Substitutions in a minibinder against FliW

The target is the bacterial flagellar assembly factor FliW.

Target sequence: MKFETTRFGSIEVKSEDILIFPEGPLGFPDCTRFTLIEEEKSHPFRMLQSLDNPALAFVVVDPLVVRPDYHFNVTLNDLKLIKADDTESLVVYTIVTMAKEIKDVTVNLQGPLVINPEARLGHQFVLIDSDYTTREPLLQSSSSANMEGSPIKEEPQKKAV

Starting binder: SLTREEKLEAAARRNVRALLAAGGNYAGAELEDILEDEEDLRDWVTAFLQFPEFRDFYEEELESQ

The two are predicted to dock like this:
């Protein structure tokens, strides 16, 4: 399918490359269709382009790249929103707010975008019980984090570690 | 020919330029001014190369060529 974009002109998007956010990102409830721009060479950042609003694209980054100790809990009901059976196959992005000076660039660690790539469904969670904010500095010295695997944890249950 | 560090800086520079070009209109900041000012652009590139997590992406790009 062809879509117009302000930043990338007319793009051809295959149906399997369309990500559905049924509730939209916060503030954009009518923007439910997105794609990750494949041809962009802005590593480690990517562009999450709206297919409903040509002018809307988010700069996103894997939060583990900028905070190796990043983590949060989800419930089984949260997983159902994106038709997920586990957390290990899920992809997490966080929205970056650009600024003129690199020291003023922030990342929204409180509002992660969680994508189930098999179902091609995504949802933006709000981590109301965490100390993460929507405007964490992008570049921050951190020396001791040891994250193994996915930043997503299931809520504690009767299962042991 | 370029040294390894010069190749790494060129790779990082290309990625930073792409980020600033794509992000500037979205964020509403004056990011185009950075693209026109070599000192500002160098500051961004230098900052990204100082962090191993970012530097690793650019090193990987060089090894894939």
């Amino acid at each position: 399918m062809k879509f117009e974009t302000t930043r990338f002109g007319s793009i051809e998007v295959k149906s399997e490359d369309i990500l559905i956010f049924p509730e939209g990102p916060l503030g954009f409830p009518d923007c439910t269709r997105f794609t990750l721009i494949e041809e962009e060479k802005s590593h480690p950042f990517r562009m999450l382009q709206s297919l409903d609003n040509p002018a809307l694209a988010f700069v996103v980054v894997d939060p583990l790249v900028v905070r190796p100790d990043y983590h949060f809990n989800v419930t089984l009901n949260d997983l159902k929103l994106i038709k997920a059976d586990d957390t290990e196959s899920l992809v997490v992005y966080t929205i970056v707010t650009m600024a003129k000076e690199i020291k003023d660039v922030t990342v929204n660690l409180q509002g992660p975008l969680v994508i189930n790539p098999e179902a091609r469904l995504g949802h933006q969670f709000v981590l109301i019980d965490s100390d993460y904010t929507t405007r964490e500095p992008l570049l921050q010295s951190s020396s001791s984090a040891n994250m193994e695997g996915s930043p997503i944890k299931e809520e504690p249950q009767k299962k042991a570690v | 020919s370029l040294t390894r560090e010069e190749k790494l800086e060129a790779a990082a520079r290309r990625n930073v330029r792409a980020l600033l070009a794509a992000g500037g209109n979205y964020a509403g900041a004056e990011l185009e001014d950075i693209l026109e000012d070599e000192e500002d652009l160098r500051d961004w590139v230098t900052a990204f190369l100082q962090f191993p997590e970012f530097r690793d992406f650019y090193e990987e790009e060089l090894e894939s060529q």

Every structure here, like every gain, loss or tie in binding, is computed rather than measured.

The first mutant carries N15D, L19A and Y58F. On binder helix 1, Asn15 hydrogen-bonds to the backbone of FliW Ser42 and His43, and Leu19 rests against FliW Phe45, Val59 and Met98; Tyr58, on helix 4, grazes the same His43. Together the substitutions make for a far worse predicted binder. No reliable bound arrangement emerges, plausibly because a hydrophobic anchor shrinks while an amide hydrogen-bond donor disappears. The starting design remains the current lead.

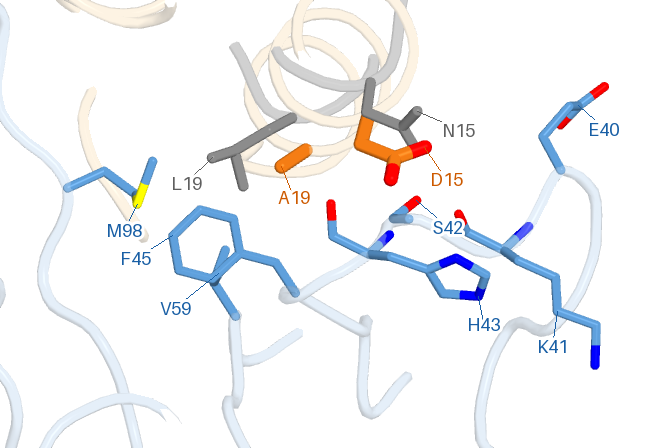
N15D and L19A near FliW Ser42, His43, Phe45 and Met98, with old side chains gray, new ones orange and target residues blue. In every panel, a dashed line is a polar contact in that particular model; the text goes by what most predictions agree on, which may be fewer bonds.

Next come A21D, E53A and D56Q. Only Glu53, on binder helix 4, has a steady partner, FliW Val65. This mutant ranks far higher for predicted binding and becomes the current lead. Ala53 keeps the contact, while Asp21 and Gln56 make no lasting ones. Removing a carboxylate from beside a valine seems the likeliest benefit, though the three effects cannot be separated.

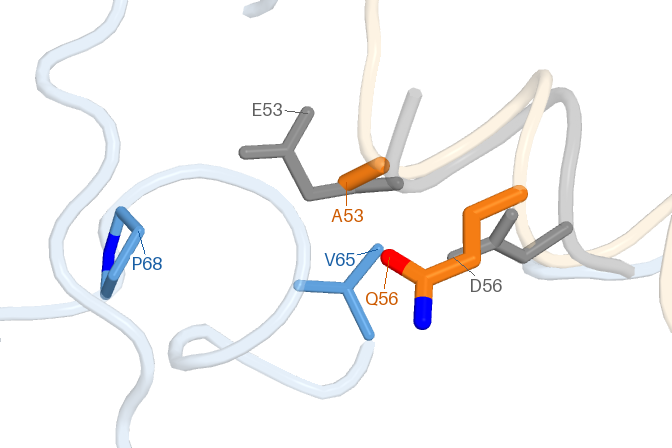
E53A and D56Q with FliW Val65 and Pro68.

A18Y, G24Q and I34Y alter binder residues that respectively meet FliW Ser42, brush Arg7 and lean on Lys100. The predicted consequence is much weaker binding. Tyr18 reaches FliW Glu39, Ser42 and Met47, Tyr34 meets its Ala99 and Lys100, and Gln24 has no steady partner. The rings touch more of the target but may crowd places suited to smaller side chains.

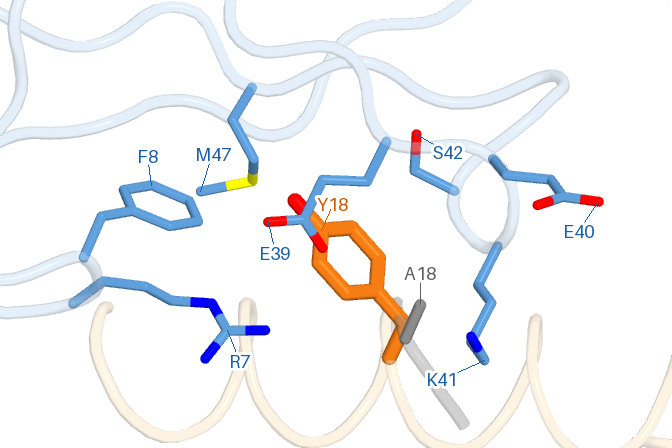
A18Y among FliW Glu39, Ser42 and Met47.

N15I, N25Q and Y26R replace the binder asparagine bonded to the FliW His43 backbone and two loop residues that skim the target around Ala57 and Phe58. They make for a far worse binder in the prediction. Gln25 finds FliW Arg7 and Arg26 bonds to its Ala57 backbone, but Ile15 merely touches its Ser42. Losing the His43 hydrogen bond may outweigh the loop's gains.

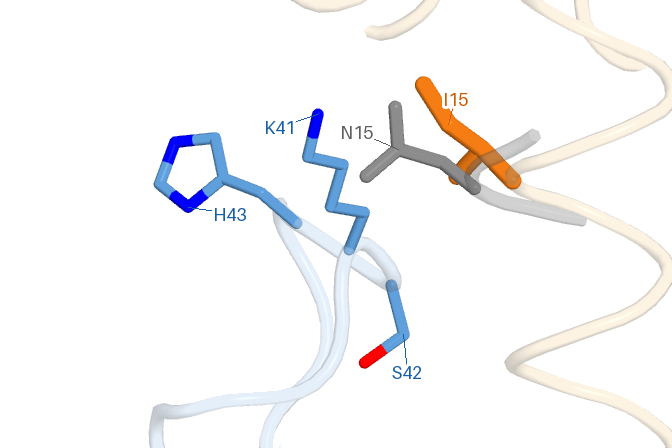
N15I beside FliW Lys41, Ser42 and His43.

D33E, A47G and F57Y span binder helices 2 to 4, where Asp33 grazes FliW Lys100, Ala47 meets its Ile102 and Phe57 its His43. Against the current lead, computed binding ranks far lower. Glu33 still only grazes the lysine, Gly47 hardly reaches the isoleucine, and Tyr57 moves to FliW Pro44 and Val65, while binder Phe54 loses FliW Leu139. Glycine may cost both packing and helix stability.

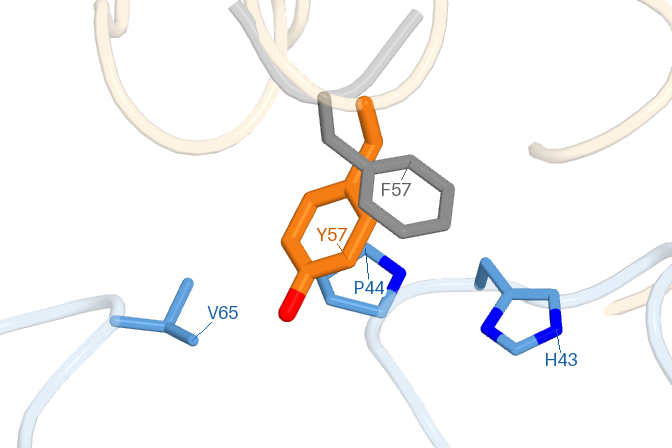
F57Y with FliW His43, Pro44 and Val65.

N15Q changes the hydrogen-bonding asparagine, alongside A22L and F51D. Binder Ala22 sits against FliW Phe8 and Met47, and Phe51, in a loop, against FliW Val66 and Leu139. The predicted result is roughly preserved binding, and the lead stays. Gln15 trades its bond for contact with FliW Phe45, Leu22 meets FliW Phe45, Arg46 and Met47, and Asp51 bonds to the target's Gln140 backbone. Gains and losses may cancel.

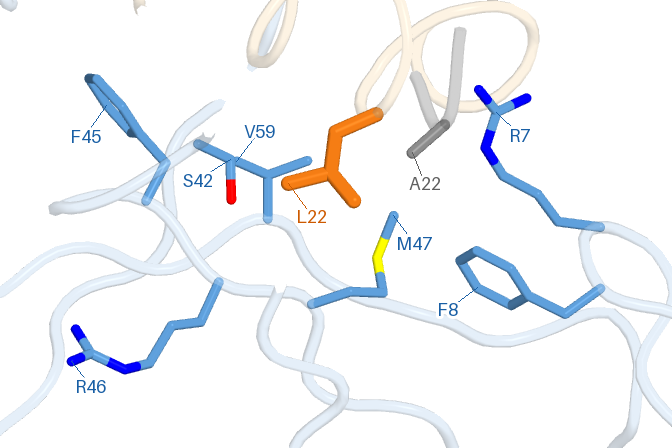
A22L among FliW Arg7, Phe45, Arg46 and Met47.

G23Q and N25W sit where binder helix 1 runs into the loop, with Gly23 lightly touching FliW Arg7, Val59 and Met98, and Asn25 its Ala55 to Ala57. The pair makes for a worse predicted binder. Gln23 settles against FliW Val59 and Met98, but Trp25 finds no steady partner and binder Ala22 loses FliW Met47. Perhaps the added bulk displaces the helix end.

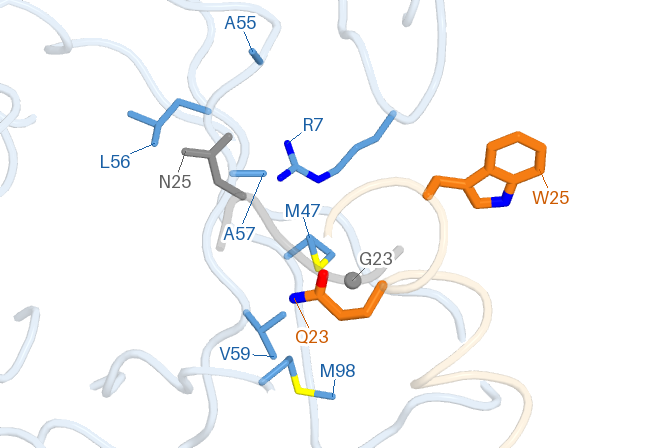
G23Q and N25W near FliW Met47, Ala57, Val59 and Met98.

Y26R comes with F54T. Binder Tyr26 skims FliW Phe28 and Phe58, whereas Phe54, on helix 4, nestles among FliW Pro44, Phe45, Val65, Val66 and Leu139. The mutant ranks far below the current lead in predicted binding and cannot be placed with confidence. Threonine is probably too small and polar for that hydrophobic pocket, although Arg26 may share the blame.

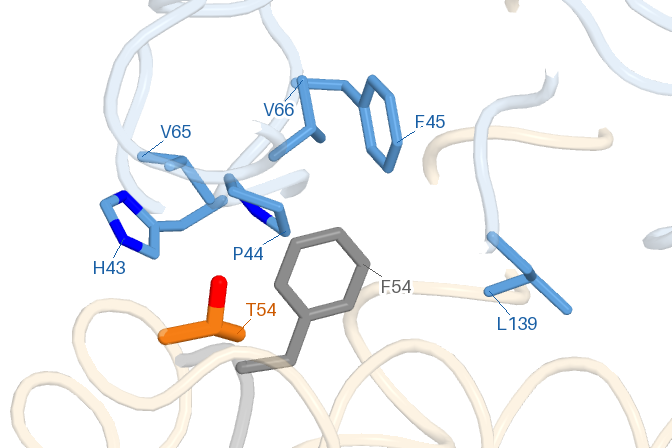
F54T among FliW Pro44, Phe45, Val65, Val66 and Leu139.

N15S and A22G shorten the helix 1 residues facing FliW His43 and Met47, respectively. The computed consequence is greatly weakened binding. Both keep their hydrogen bonds, Ser15 to the FliW His43 backbone and Gly22 through its own backbone to FliW Arg7, but their packing disappears, and binder Phe48 loses FliW Ile102. Hydrogen bonds alone appear insufficient here.

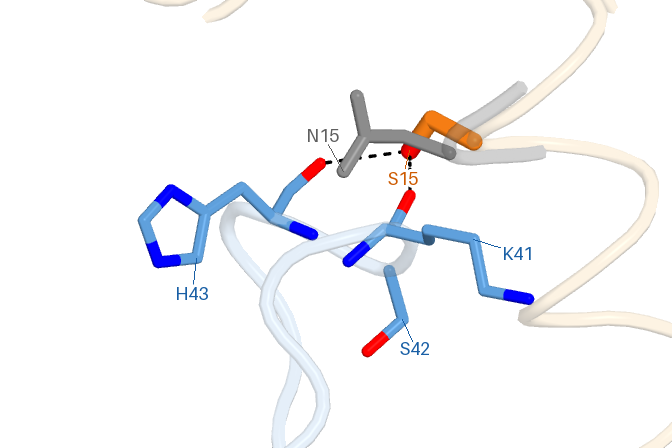
N15S beside FliW Lys41, Ser42 and His43.

N15L and A22S, at those same two contacts, make for a far worse modelled binder. Leu15 lies against FliW Ser42 and Phe45 without a hydrogen bond, and Ser22 keeps FliW Arg7 and Met47 but loses Phe8. A greasy group now faces exposed backbone and a hydroxyl faces a greasy patch, and either could hurt.

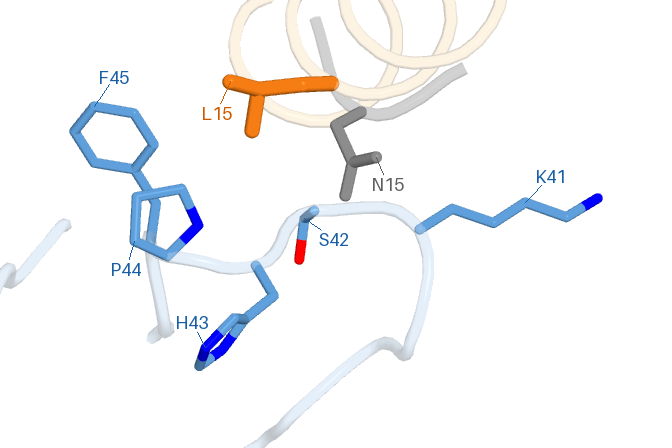
N15L near FliW Ser42, His43 and Phe45.

N15D, N25F and F51L alter the binder's bond to FliW His43, its light touch near Ala57 and its cover over Val66 and Leu139. Predicted binding ranks far below the current lead's. Asp15 bonds to FliW His43, though no longer to its backbone, Phe25 meets FliW Arg7, and Leu51 retains only Leu139. Despite some gains elsewhere, binder Ala18, Phe48 and Phe54 each lose a contact, suggesting a loosened interface.

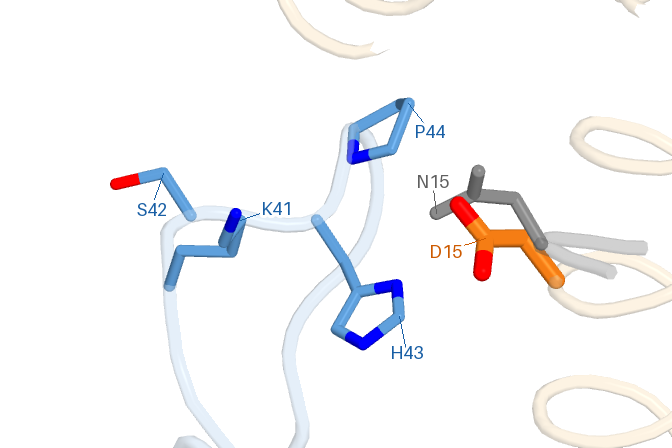
N15D beside FliW Ser42, His43 and Pro44.

In the A18S, F48V and E61I mutant, the outgoing Ala18 touches FliW Ser42, Phe48 on helix 3 bridges FliW Phe45 and Ile102, and Glu61 has no steady partner. The expected consequence is much weaker binding, with no dependable model of the complex. Valine probably cannot span the gap the ring fills, though its effect is not isolated.

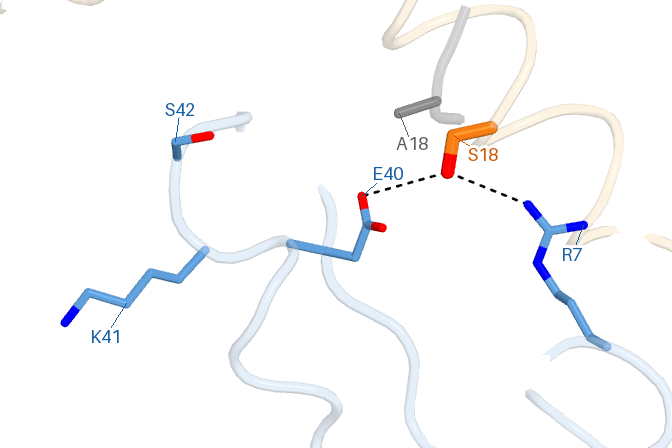
A18S near FliW Glu40, Lys41 and Ser42.

Y26L, L31F and Y58H replace binder Tyr26, lightly touching FliW Phe28 and Phe58, Leu31, skimming FliW Met98 to Lys100, and Tyr58, now bonded to the FliW His43 backbone. They make for a worse predicted binder. Leu26 engages FliW Arg7, Ala57 and Phe58, but Phe31 and His58 disengage and the binder shifts. The lost hydrogen bond may contribute.

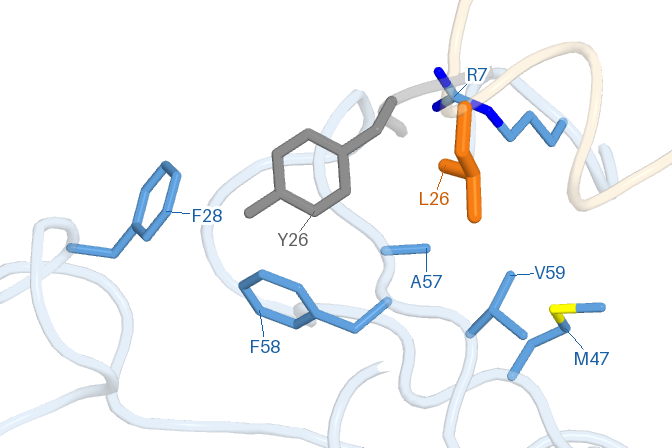
Y26L among FliW Arg7, Phe28, Ala57 and Phe58.

A18S and A22D replace the helix 1 alanines lying against FliW Ser42 and against Phe8 and Met47. Compared with the current lead, this mutant ranks lower for computed binding. Both new residues hydrogen-bond to FliW Ser42, but Asp22 loses the target's Arg7 and Met47 and sits close to its Glu39. Repulsion between the carboxylates is a likely cost.

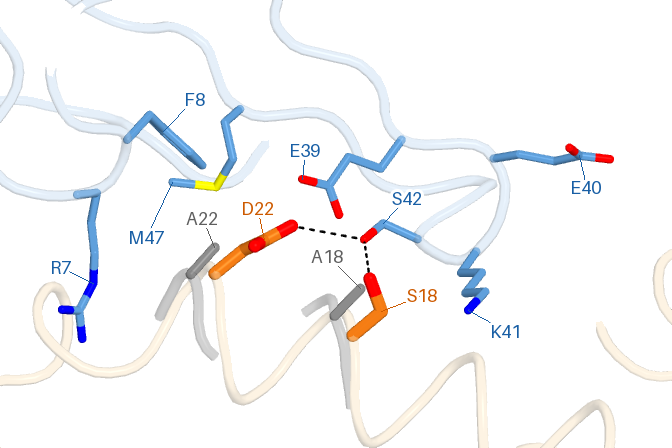
A22D and A18S near FliW Phe8, Glu39, Ser42 and Met47.

Y26S, Q50N and F57I change the binder's loop tyrosine near FliW Phe28 and Phe58, a helix 3 glutamine without steady contacts, and the ring against FliW His43. The predicted consequence is stronger binding, and this becomes the current lead. Ser26 bonds to the backbone of FliW Met98, Ile57 covers its His43 and Pro44, and Asn50 stays free. The new bond, the broader packing or both could be responsible.

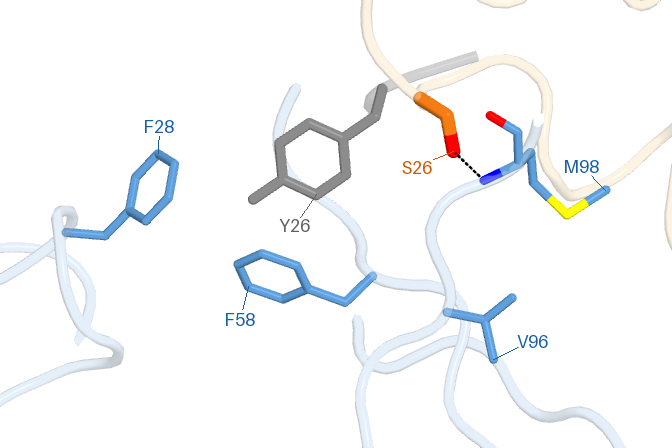
Y26S with FliW Phe28, Phe58, Val96 and Met98.

L19Y, I34L and A47V alter binder Leu19, against FliW Phe45 and Met98, Ile34, against FliW Lys100, and Ala47, against FliW Ile102. They make for a far worse predicted binder. No trustworthy placement emerges, so contacts cannot explain the loss, although tyrosine and valine may overfill snug sites.

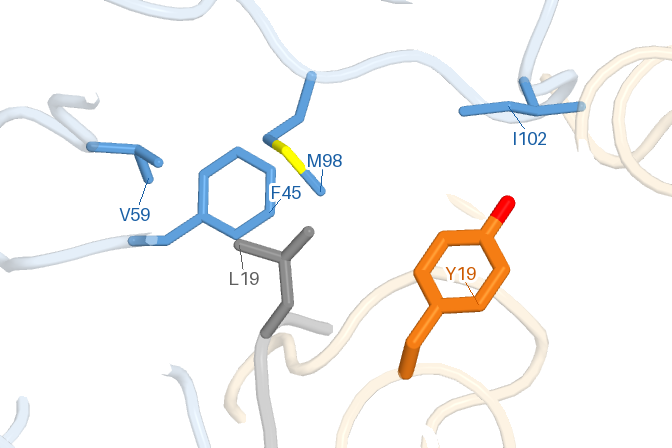
L19Y laid onto the earlier design's pose, with FliW Phe45, Val59, Met98 and Ile102.

G23A and D33E each add one carbon, where binder Gly23 only brushes FliW Val59 and Met98, and Asp33 its Lys100. The mutant ranks above the current lead for predicted binding and replaces it. Ala23 rests on FliW Met98 and may steady helix 1, while Glu33 forms a salt bridge with FliW Lys100. D33E makes no such bridge alongside A47G and F57Y, so its value may depend on context.

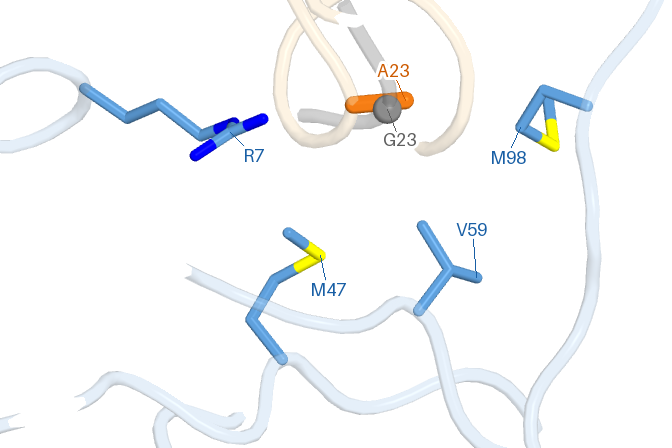
G23A near FliW Arg7, Met47, Val59 and Met98.

The best design overall carries A21D, G23A, Y26S, D33E, Q50N, E53A, D56Q and F57I. It has a confidently modelled interface and is predicted to bind far better than the start.

Final binder: SLTREEKLEAAARRNVRALLDAAGNSAGAELEEILEDEEDLRDWVTAFLNFPAFRQIYEEELESQ

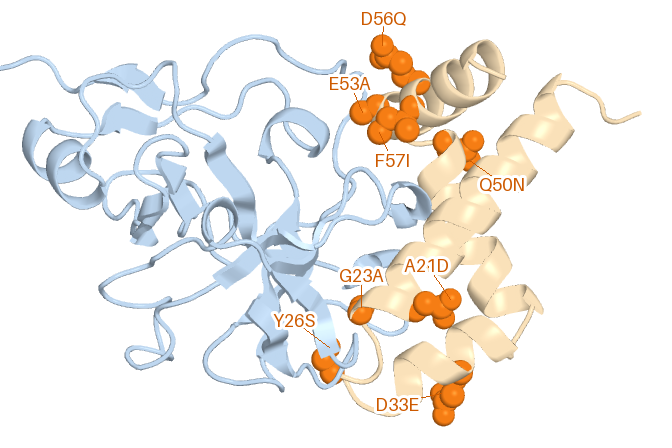
The final complex, with FliW pale blue, the binder pale orange and side chains that differ from the start as orange spheres.

The predictions favor a hydrophobic center, with binder Leu19, Phe48, Phe51 and Phe54 covering FliW Phe45, Val66, Met98, Ile102 and Leu139. Binder Trp44, never varied, lies along FliW Met98 to Val105 and bonds to the Lys100 backbone. Around this center they favor alanine at binder positions 18, 22, 23, 47 and 53, isoleucine at 34 and 57, and a few polar links: Asn15 to the FliW Lys41 and His43 backbone, Glu33 to FliW Lys100, and Ser26, which in the final model bonds to FliW Arg7.

Because the substitutions come in groups, these preferences are inferences, and one mutant carrying Gln15, Leu22 and Asp51 holds its own. With that caution, the predictions argue against shrinking binder Leu19, Phe48 or Phe54, putting a hydrophobic residue or aspartate at 15, adding rings at 18, 19 or 25, or bringing a negative charge close to FliW Glu39.